# CDR3 mutations in a nanobody designed against a Methanosarcinales protein

The target was a nucleotidyltransferase domain-containing protein from Methanosarcinales, possibly represented by a single domain.

Target sequence: MPEPPAPMQDKSVKTTELEPLPKGWEVVMYLKKVIRSLEIEAYKIFIFGSRARGESTVRSDYDFLILIKEKIDFEKKREVIRAVRRRMSERLIPVDMFIISTEEFEKYRTIVGNIVYSASREGIEI

The site comprised Lys23, Gly24, Trp25 and Val28, the stretch from Arg51 to Gly54, the strand residues Ile47 and Tyr62, and the C-terminal segment from Gly123 to Ile126. The binder was a 124-residue nanobody that met this surface with its CDR3 loop.

Starting nanobody sequence: QVQLVESGGGLVQAGGSLRLSCAASRRDDSIKNVAWFRQAPGKEREFVAKITTSSGSTTYGDSVKGRFTISRDKGKNTVYLQMDSLKPEDTAVYYCAASEFDGVITNSEFYQYWGQGTQVTVSS

In silico complex, binder last:
């Protein structure tokens, strides 16, 4: 079995500059591409949490809320989330993801402590 | 592809004022937010102010609130940063940035387009 080459040979002196993490907007564009490839009817997508608040570190997760028009069952939701997380992890992008319907969004957006409340107040719509 | 060009930087005495301009190469209706960031030598890039292109809504960093004013011209191709009551701590390179994303965005990683920067130096 071929061993992958050691990509950081002779480049150790600039290791801190060799593999910059993707910028937030690049992560967003990739997420949108992944969502489209799964044929999910996303109505709106929000980023919330520390990244949206500007309080993140380079290792912070990206918190996404996916708004869909019609509720889907629990098993389908879990399948979609798993597929997205797998695709994002292939790029070393740690994500937390939540999928809710527009009906659930309206119901929960005023409830303090709910993730929908957080996303509705601080969310970046992408 | 929109290009951003800052101008108006320079040397000013503490307590003085400067007005920075950020000219866009063309009108781009996909831009939802325009912001100013600054970076002093050896420090992290800091959010200064932003304006939402559709509503004109503004947000300011805590360190500049009450002293700086971000605004936009009627043609909507130029964004200004009026800086009053300048302090030596305001010394930095000021960058104009633009984002296609909507919302209150203070994190620089969500801005796609950046100018080259303009130096502001406040002497004591």

Numbering is sequential along each chain, not an antibody scheme. All structures and binding effects were computed rather than measured, and may be mistaken. Each mutant was built on, and compared with, the working design, initially the starting nanobody.

## F110G+Y111W

The binder's Phe110 lay against target Gly24, Val28, Ile47, Arg51 and Ile124, while Tyr111 only grazed Trp25. The pair of mutations was predicted to impair binding severely and was discarded. The mutant could not be placed reliably on the target. Glycine probably left a hydrophobic hollow unfilled, although the added bulk at 111 may have contributed.

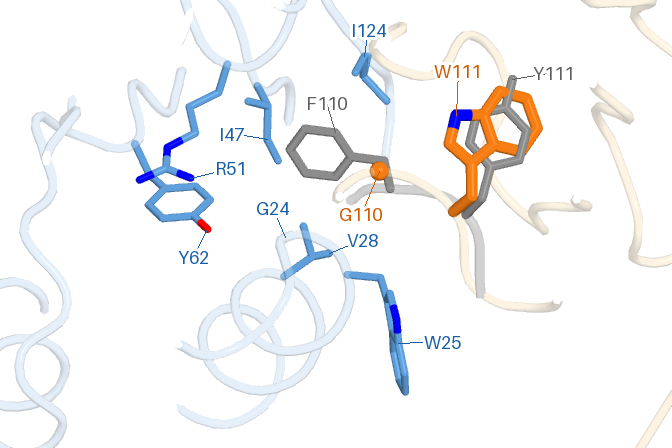
F110G+Y111W overlaid on the earlier pose, with old side chains in gray, new ones in orange and target residues, including Gly24, Val28, Ile47 and Ile124, in blue. Throughout, dashed lines are the polar contacts of just the one model drawn; a bond that most other predictions lack is treated as absent in the text.

## E109L

The binder's Glu109 formed backbone hydrogen bonds with target Gly24 and Trp25 and a salt bridge with Arg51. Leucine was strongly disfavored by the calculation and was not kept. No dependable binding mode emerged, perhaps because a nonpolar side chain suited this polar spot at the start of a helix poorly.

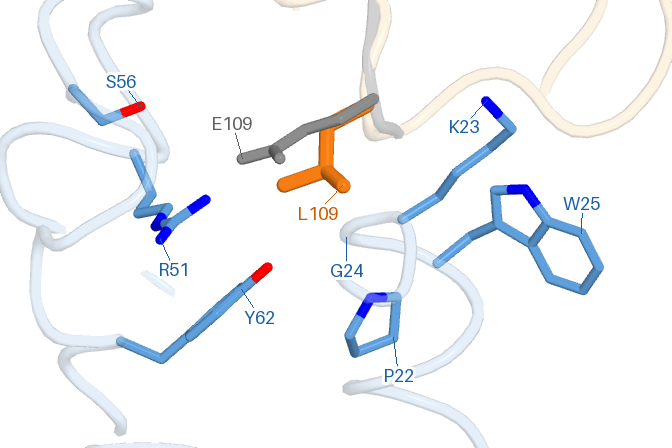
E109L overlaid on the earlier pose, near target Gly24, Trp25 and Arg51.

## N107Q+Q112K

The binder's Asn107 hydrogen-bonded to the backbone of target Arg51 and touched Gly54, and Gln112 rested on Trp25. This mutant was predicted to improve binding and became the working design. Gln107 kept those contacts and also bonded to the Ala52 backbone, plausibly through its longer reach. Lys112 stayed on Trp25, where a positive charge could suit the aromatic ring. Their separate contributions were unresolved.

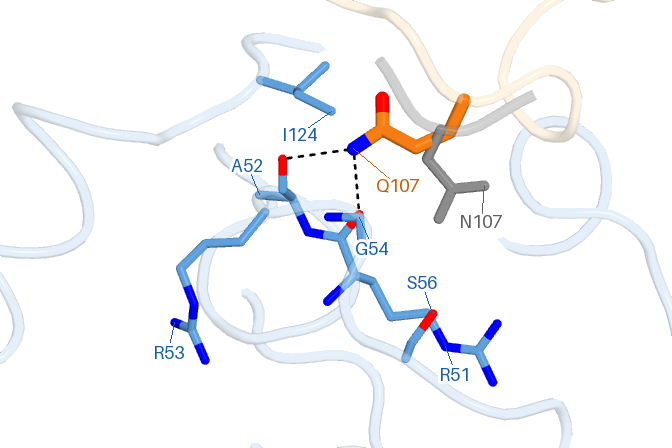
N107Q beside target Arg51, Ala52 and Gly54.

## D102W

The binder's Asp102 shared a backbone hydrogen bond with target Glu125, with their negative charges close together. Tryptophan was computed to be roughly neutral, so aspartate stayed. Trp102 preserved the bond and leaned on Glu125. Any relief from repulsion may have been offset by placing a large hydrophobic ring beside a charged residue.

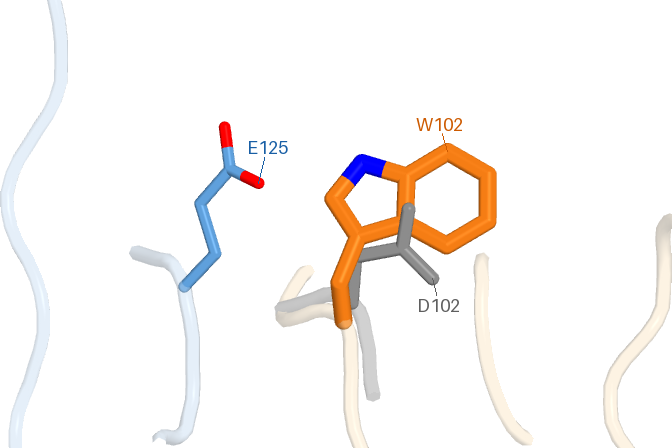
D102W beside target Glu125.

## E109D+F110L

In the working design, Glu109 still bonded to the target's Gly24 and Trp25 backbone and paired with Arg51, and Phe110 contacted Gly24, Ile47, Arg51, Tyr62 and Ile124. Shrinking both was computed to be favorable, and both mutations were carried forward. Asp109 lost the salt bridge but retained the backbone bonds, gained a hydrogen bond to the Gly24 backbone and touched Lys23. Leu110 held steadily only to Gly24. Aspartate often caps the start of a helix, which might have outweighed the lost contacts, but neither mutation was tested alone.

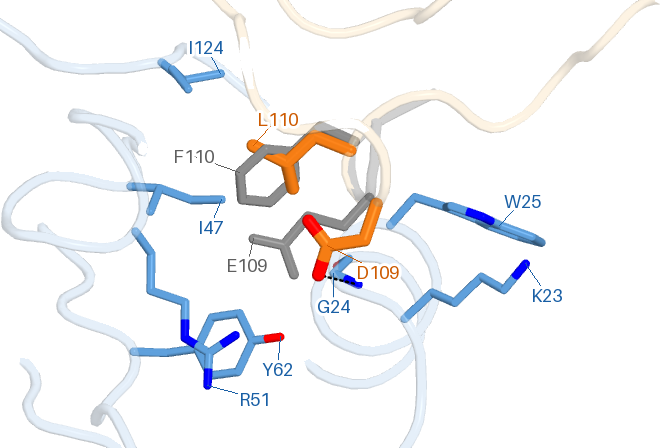
E109D+F110L among target Lys23, Gly24, Trp25, Ile47 and Arg51.

## D102E+Q107N

The binder's Asp102 was bonded to the target's Glu125 backbone, and Gln107 to that of Arg51 and Ala52. Lengthening the former and shortening the latter was expected to hurt binding, and the mutant was set aside. Glu102 merely brushed Ile124 and Glu125, Asn107 no longer reached Ala52, and the binder's Phe101 left Ile124. Either lost hydrogen bond could have mattered.

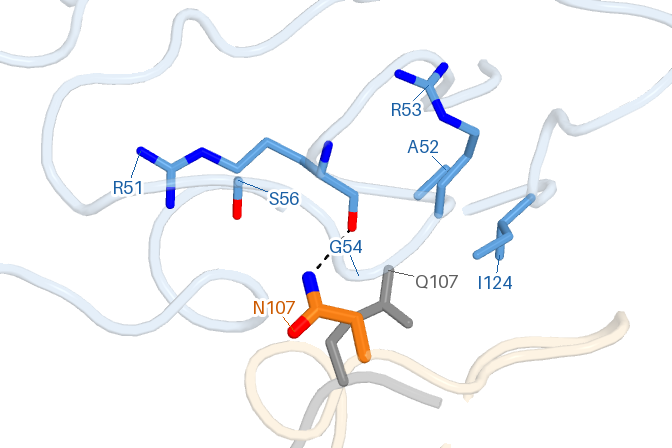
Q107N beside target Arg51, Ala52 and Gly54.

## D109S+Y111R

The binder's Asp109 engaged target Lys23, Gly24 and Trp25, whereas Tyr111 hardly met Trp25. The calculation strongly disfavored this combination, leaving the working design unchanged. The mutant's placement was uncertain. Removing an acid and adding a base near target Lys23 and Arg51 may have spoiled the charge match.

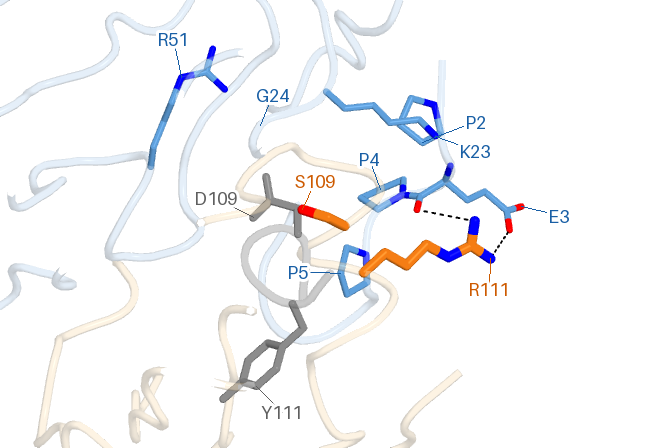
D109S+Y111R with target Lys23, Gly24, Arg51 and the N-terminal residues Pro2 to Pro5.

## S108L+D109G

The binder's Ser108 had no persistent target contact, and Asp109 sat against Lys23, Gly24 and Trp25. These mutations were predicted to diminish binding sharply and were dropped. Leu108 found no lasting partner. Gly109 kept the backbone bonds but lost the Lys23 contact and the extra bond to Gly24, suggesting that the aspartate side chain mattered, though an effect of Leu108 could not be excluded.

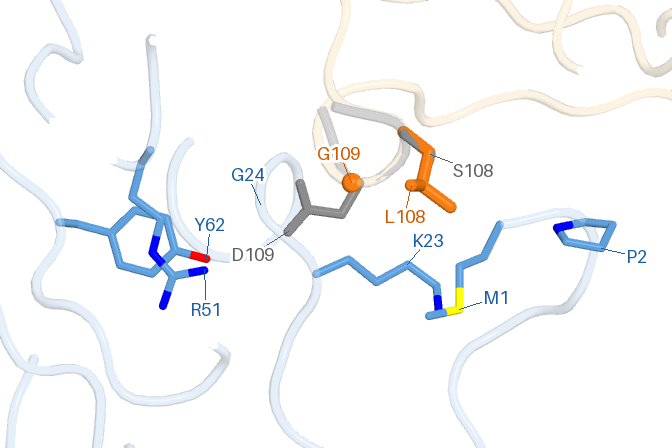
S108L+D109G near target Lys23, Gly24 and Arg51.

## I105G

The binder's Ile105 rested on target Ile124. Glycine was computed to be highly unfavorable and was rejected. The contact vanished and the nanobody shifted, separating Phe101 from target Ile124 and Gln107 from Arg51 and Gly54. Ile105 therefore seemed to brace the loop on both sides.

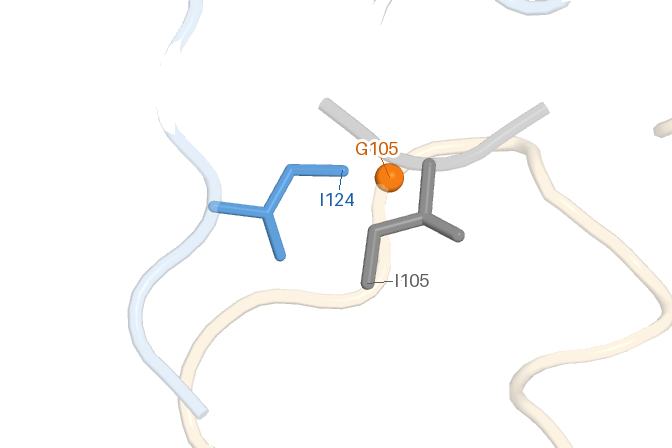
I105G beside target Ile124.

## D102N

The binder's Asp102 still held its charge near target Glu125 while bonding to its backbone. The amide counterpart was predicted to boost binding and joined the working design. Asn102 maintained the backbone bond, and probably removed the repulsion while remaining small and polar, unlike tryptophan.

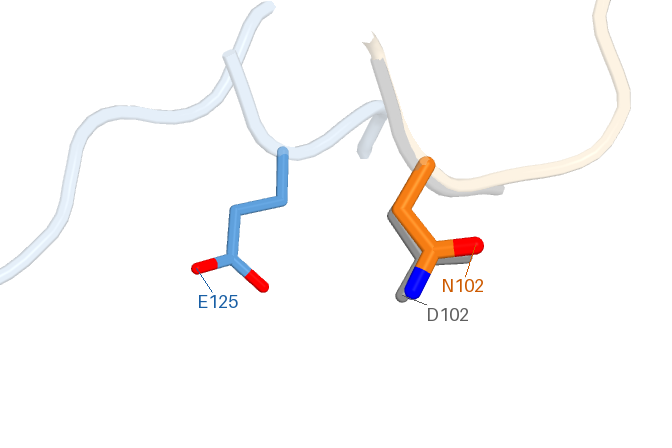
D102N beside target Glu125.

## I105P

The binder's Ile105 supplied a hydrophobic contact with target Ile124. Proline was expected to hurt binding greatly and was not adopted. It still touched Ile124, but the nanobody moved: Asn102 and Gly103 gained hydrogen bonds to target Glu125, while Phe101 lost Ile124 and Asp109 lost Lys23. Proline's constrained backbone may have distorted the loop at a cost the new bonds did not repay.

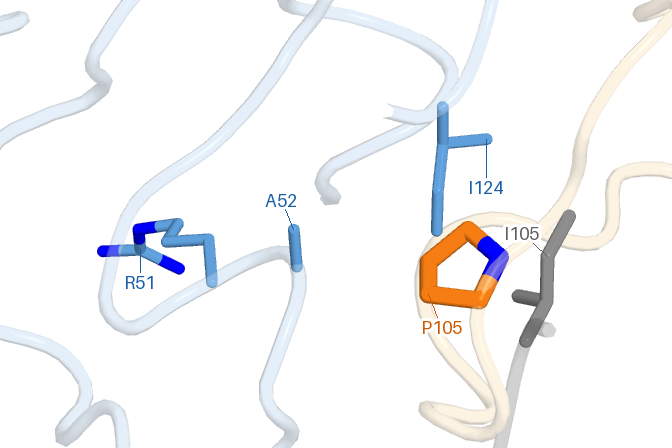
I105P with target Arg51, Ala52 and Ile124.

## F101E+I105L

The binder's Phe101 spanned target Trp25, Val28, Ile124 and Ile126, and Ile105 adjoined Ile124. Binding was predicted to be much impaired, and neither mutation was retained. Glu101 formed a salt bridge with target Lys32 but kept only Val28 from the hydrophobic patch, and Leu105 skimmed Ile124 and Glu125. In the altered pose, Asn102 and Gln107 lost their bonds to Glu125 and Arg51, respectively. The salt bridge apparently could not replace the lost packing.

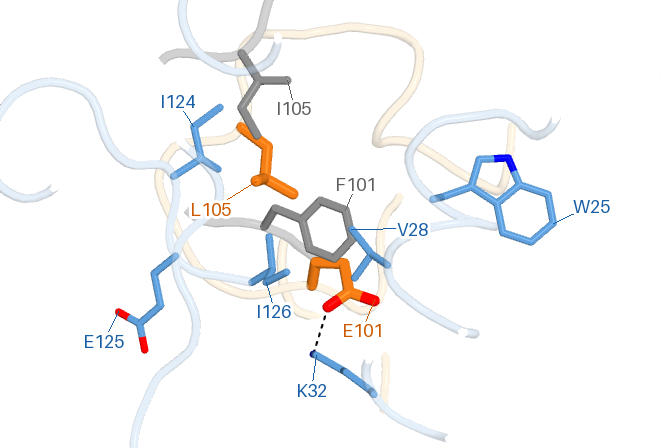
F101E+I105L among target Trp25, Val28, Lys32, Ile124 and Ile126.

## K112T

The binder's Lys112 lay on target Trp25. Threonine was heavily disfavored by the calculation, so lysine remained. Thr112 also touched Trp25, and the contacts did not explain the difference. A short, branched side chain might cover the ring less well than lysine or glutamine.

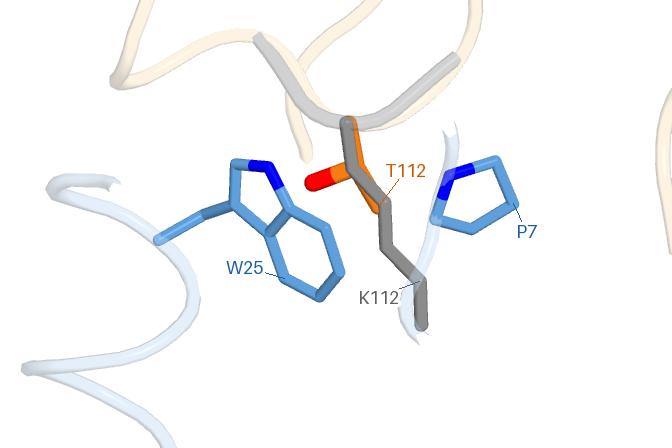
K112T near target Pro7 and Trp25, with the earlier binder overlaid on the new pose.

## I105F+D109H

The binder's Ile105 met target Ile124, and Asp109 met Lys23, Gly24 and Trp25. Introducing rings at both positions was computed to be very unfavorable, and the working design stood. Phe105 stayed on Ile124, and His109 kept the hydrogen bonds but lost Lys23. The nanobody shifted, with Asn102 leaning on Glu125, Phe101 leaving Ile124 and Gln107 losing its Arg51 bond. Either larger side chain may have displaced the loop.

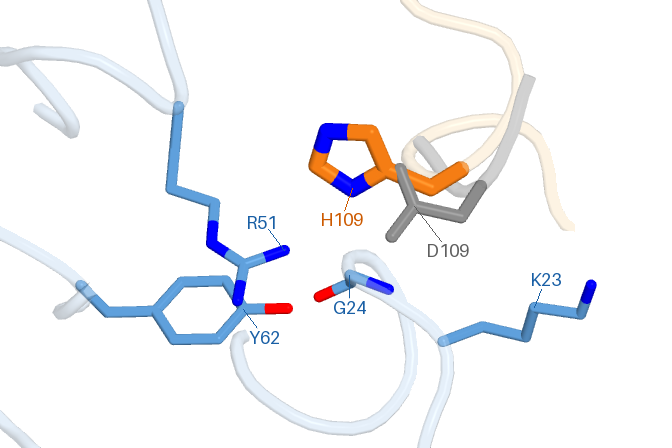
D109H near target Lys23, Gly24, Arg51 and Tyr62.

## F101T

The binder's Phe101 covered target Trp25, Val28, Ile124 and Ile126. Threonine was predicted to diminish binding greatly and was not carried forward. Thr101 reached only Ile126, while Asn102 lost its bond to Glu125 and Asp109 its contact with Lys23. The aromatic ring probably both filled the patch and steadied the loop.

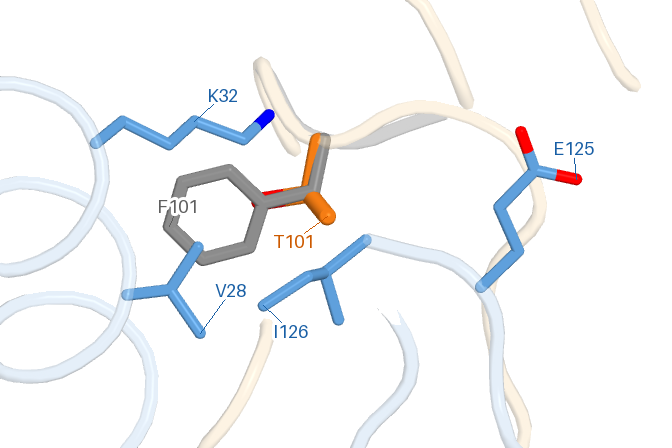
F101T near target Val28, Glu125 and Ile126, with the earlier binder overlaid on the new pose.

## Final design and preferences of the site

The best design carried D102N+N107Q+E109D+F110L+Q112K. It was predicted to bind far better than the starting nanobody, with a confidently modelled interface in which Leu110 touched target Gly24 and Ile47.

Final nanobody sequence: QVQLVESGGGLVQAGGSLRLSCAASRRDDSIKNVAWFRQAPGKEREFVAKITTSSGSTTYGDSVKGRFTISRDKGKNTVYLQMDSLKPEDTAVYYCAASEFNGVITQSDLYKYWGQGTQVTVSS

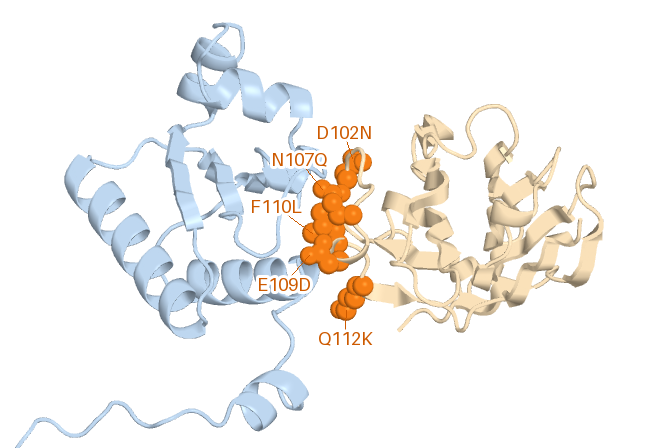
The final complex, with the target in pale blue, the binder in pale orange and side chains that differ from the start as orange spheres.

The predictions favored hydrophobic anchors flanked by hydrogen bonds to the target's backbone. The anchors were an aromatic ring at binder position 101, over target Trp25, Val28, Ile124 and Ile126; isoleucine at 105, against Ile124; and a hydrophobic residue such as leucine at 110. A small neutral amide was preferred at 102, beside Glu125. In paired mutations, the calculation favored glutamine at 107, reaching Arg51 and Ala52, with lysine at 112 on Trp25, and aspartate at 109, beside Gly24, with leucine at 110.

The predictions argued against small or charged replacements for Phe101, glycine or proline at 105, threonine at 112 and an acid beside target Glu125. Every mutant lacking an acid at 109 was strongly disfavored, although only leucine was tested alone. Added contacts brought no predicted benefit when they came with a shifted pose and loosened anchors.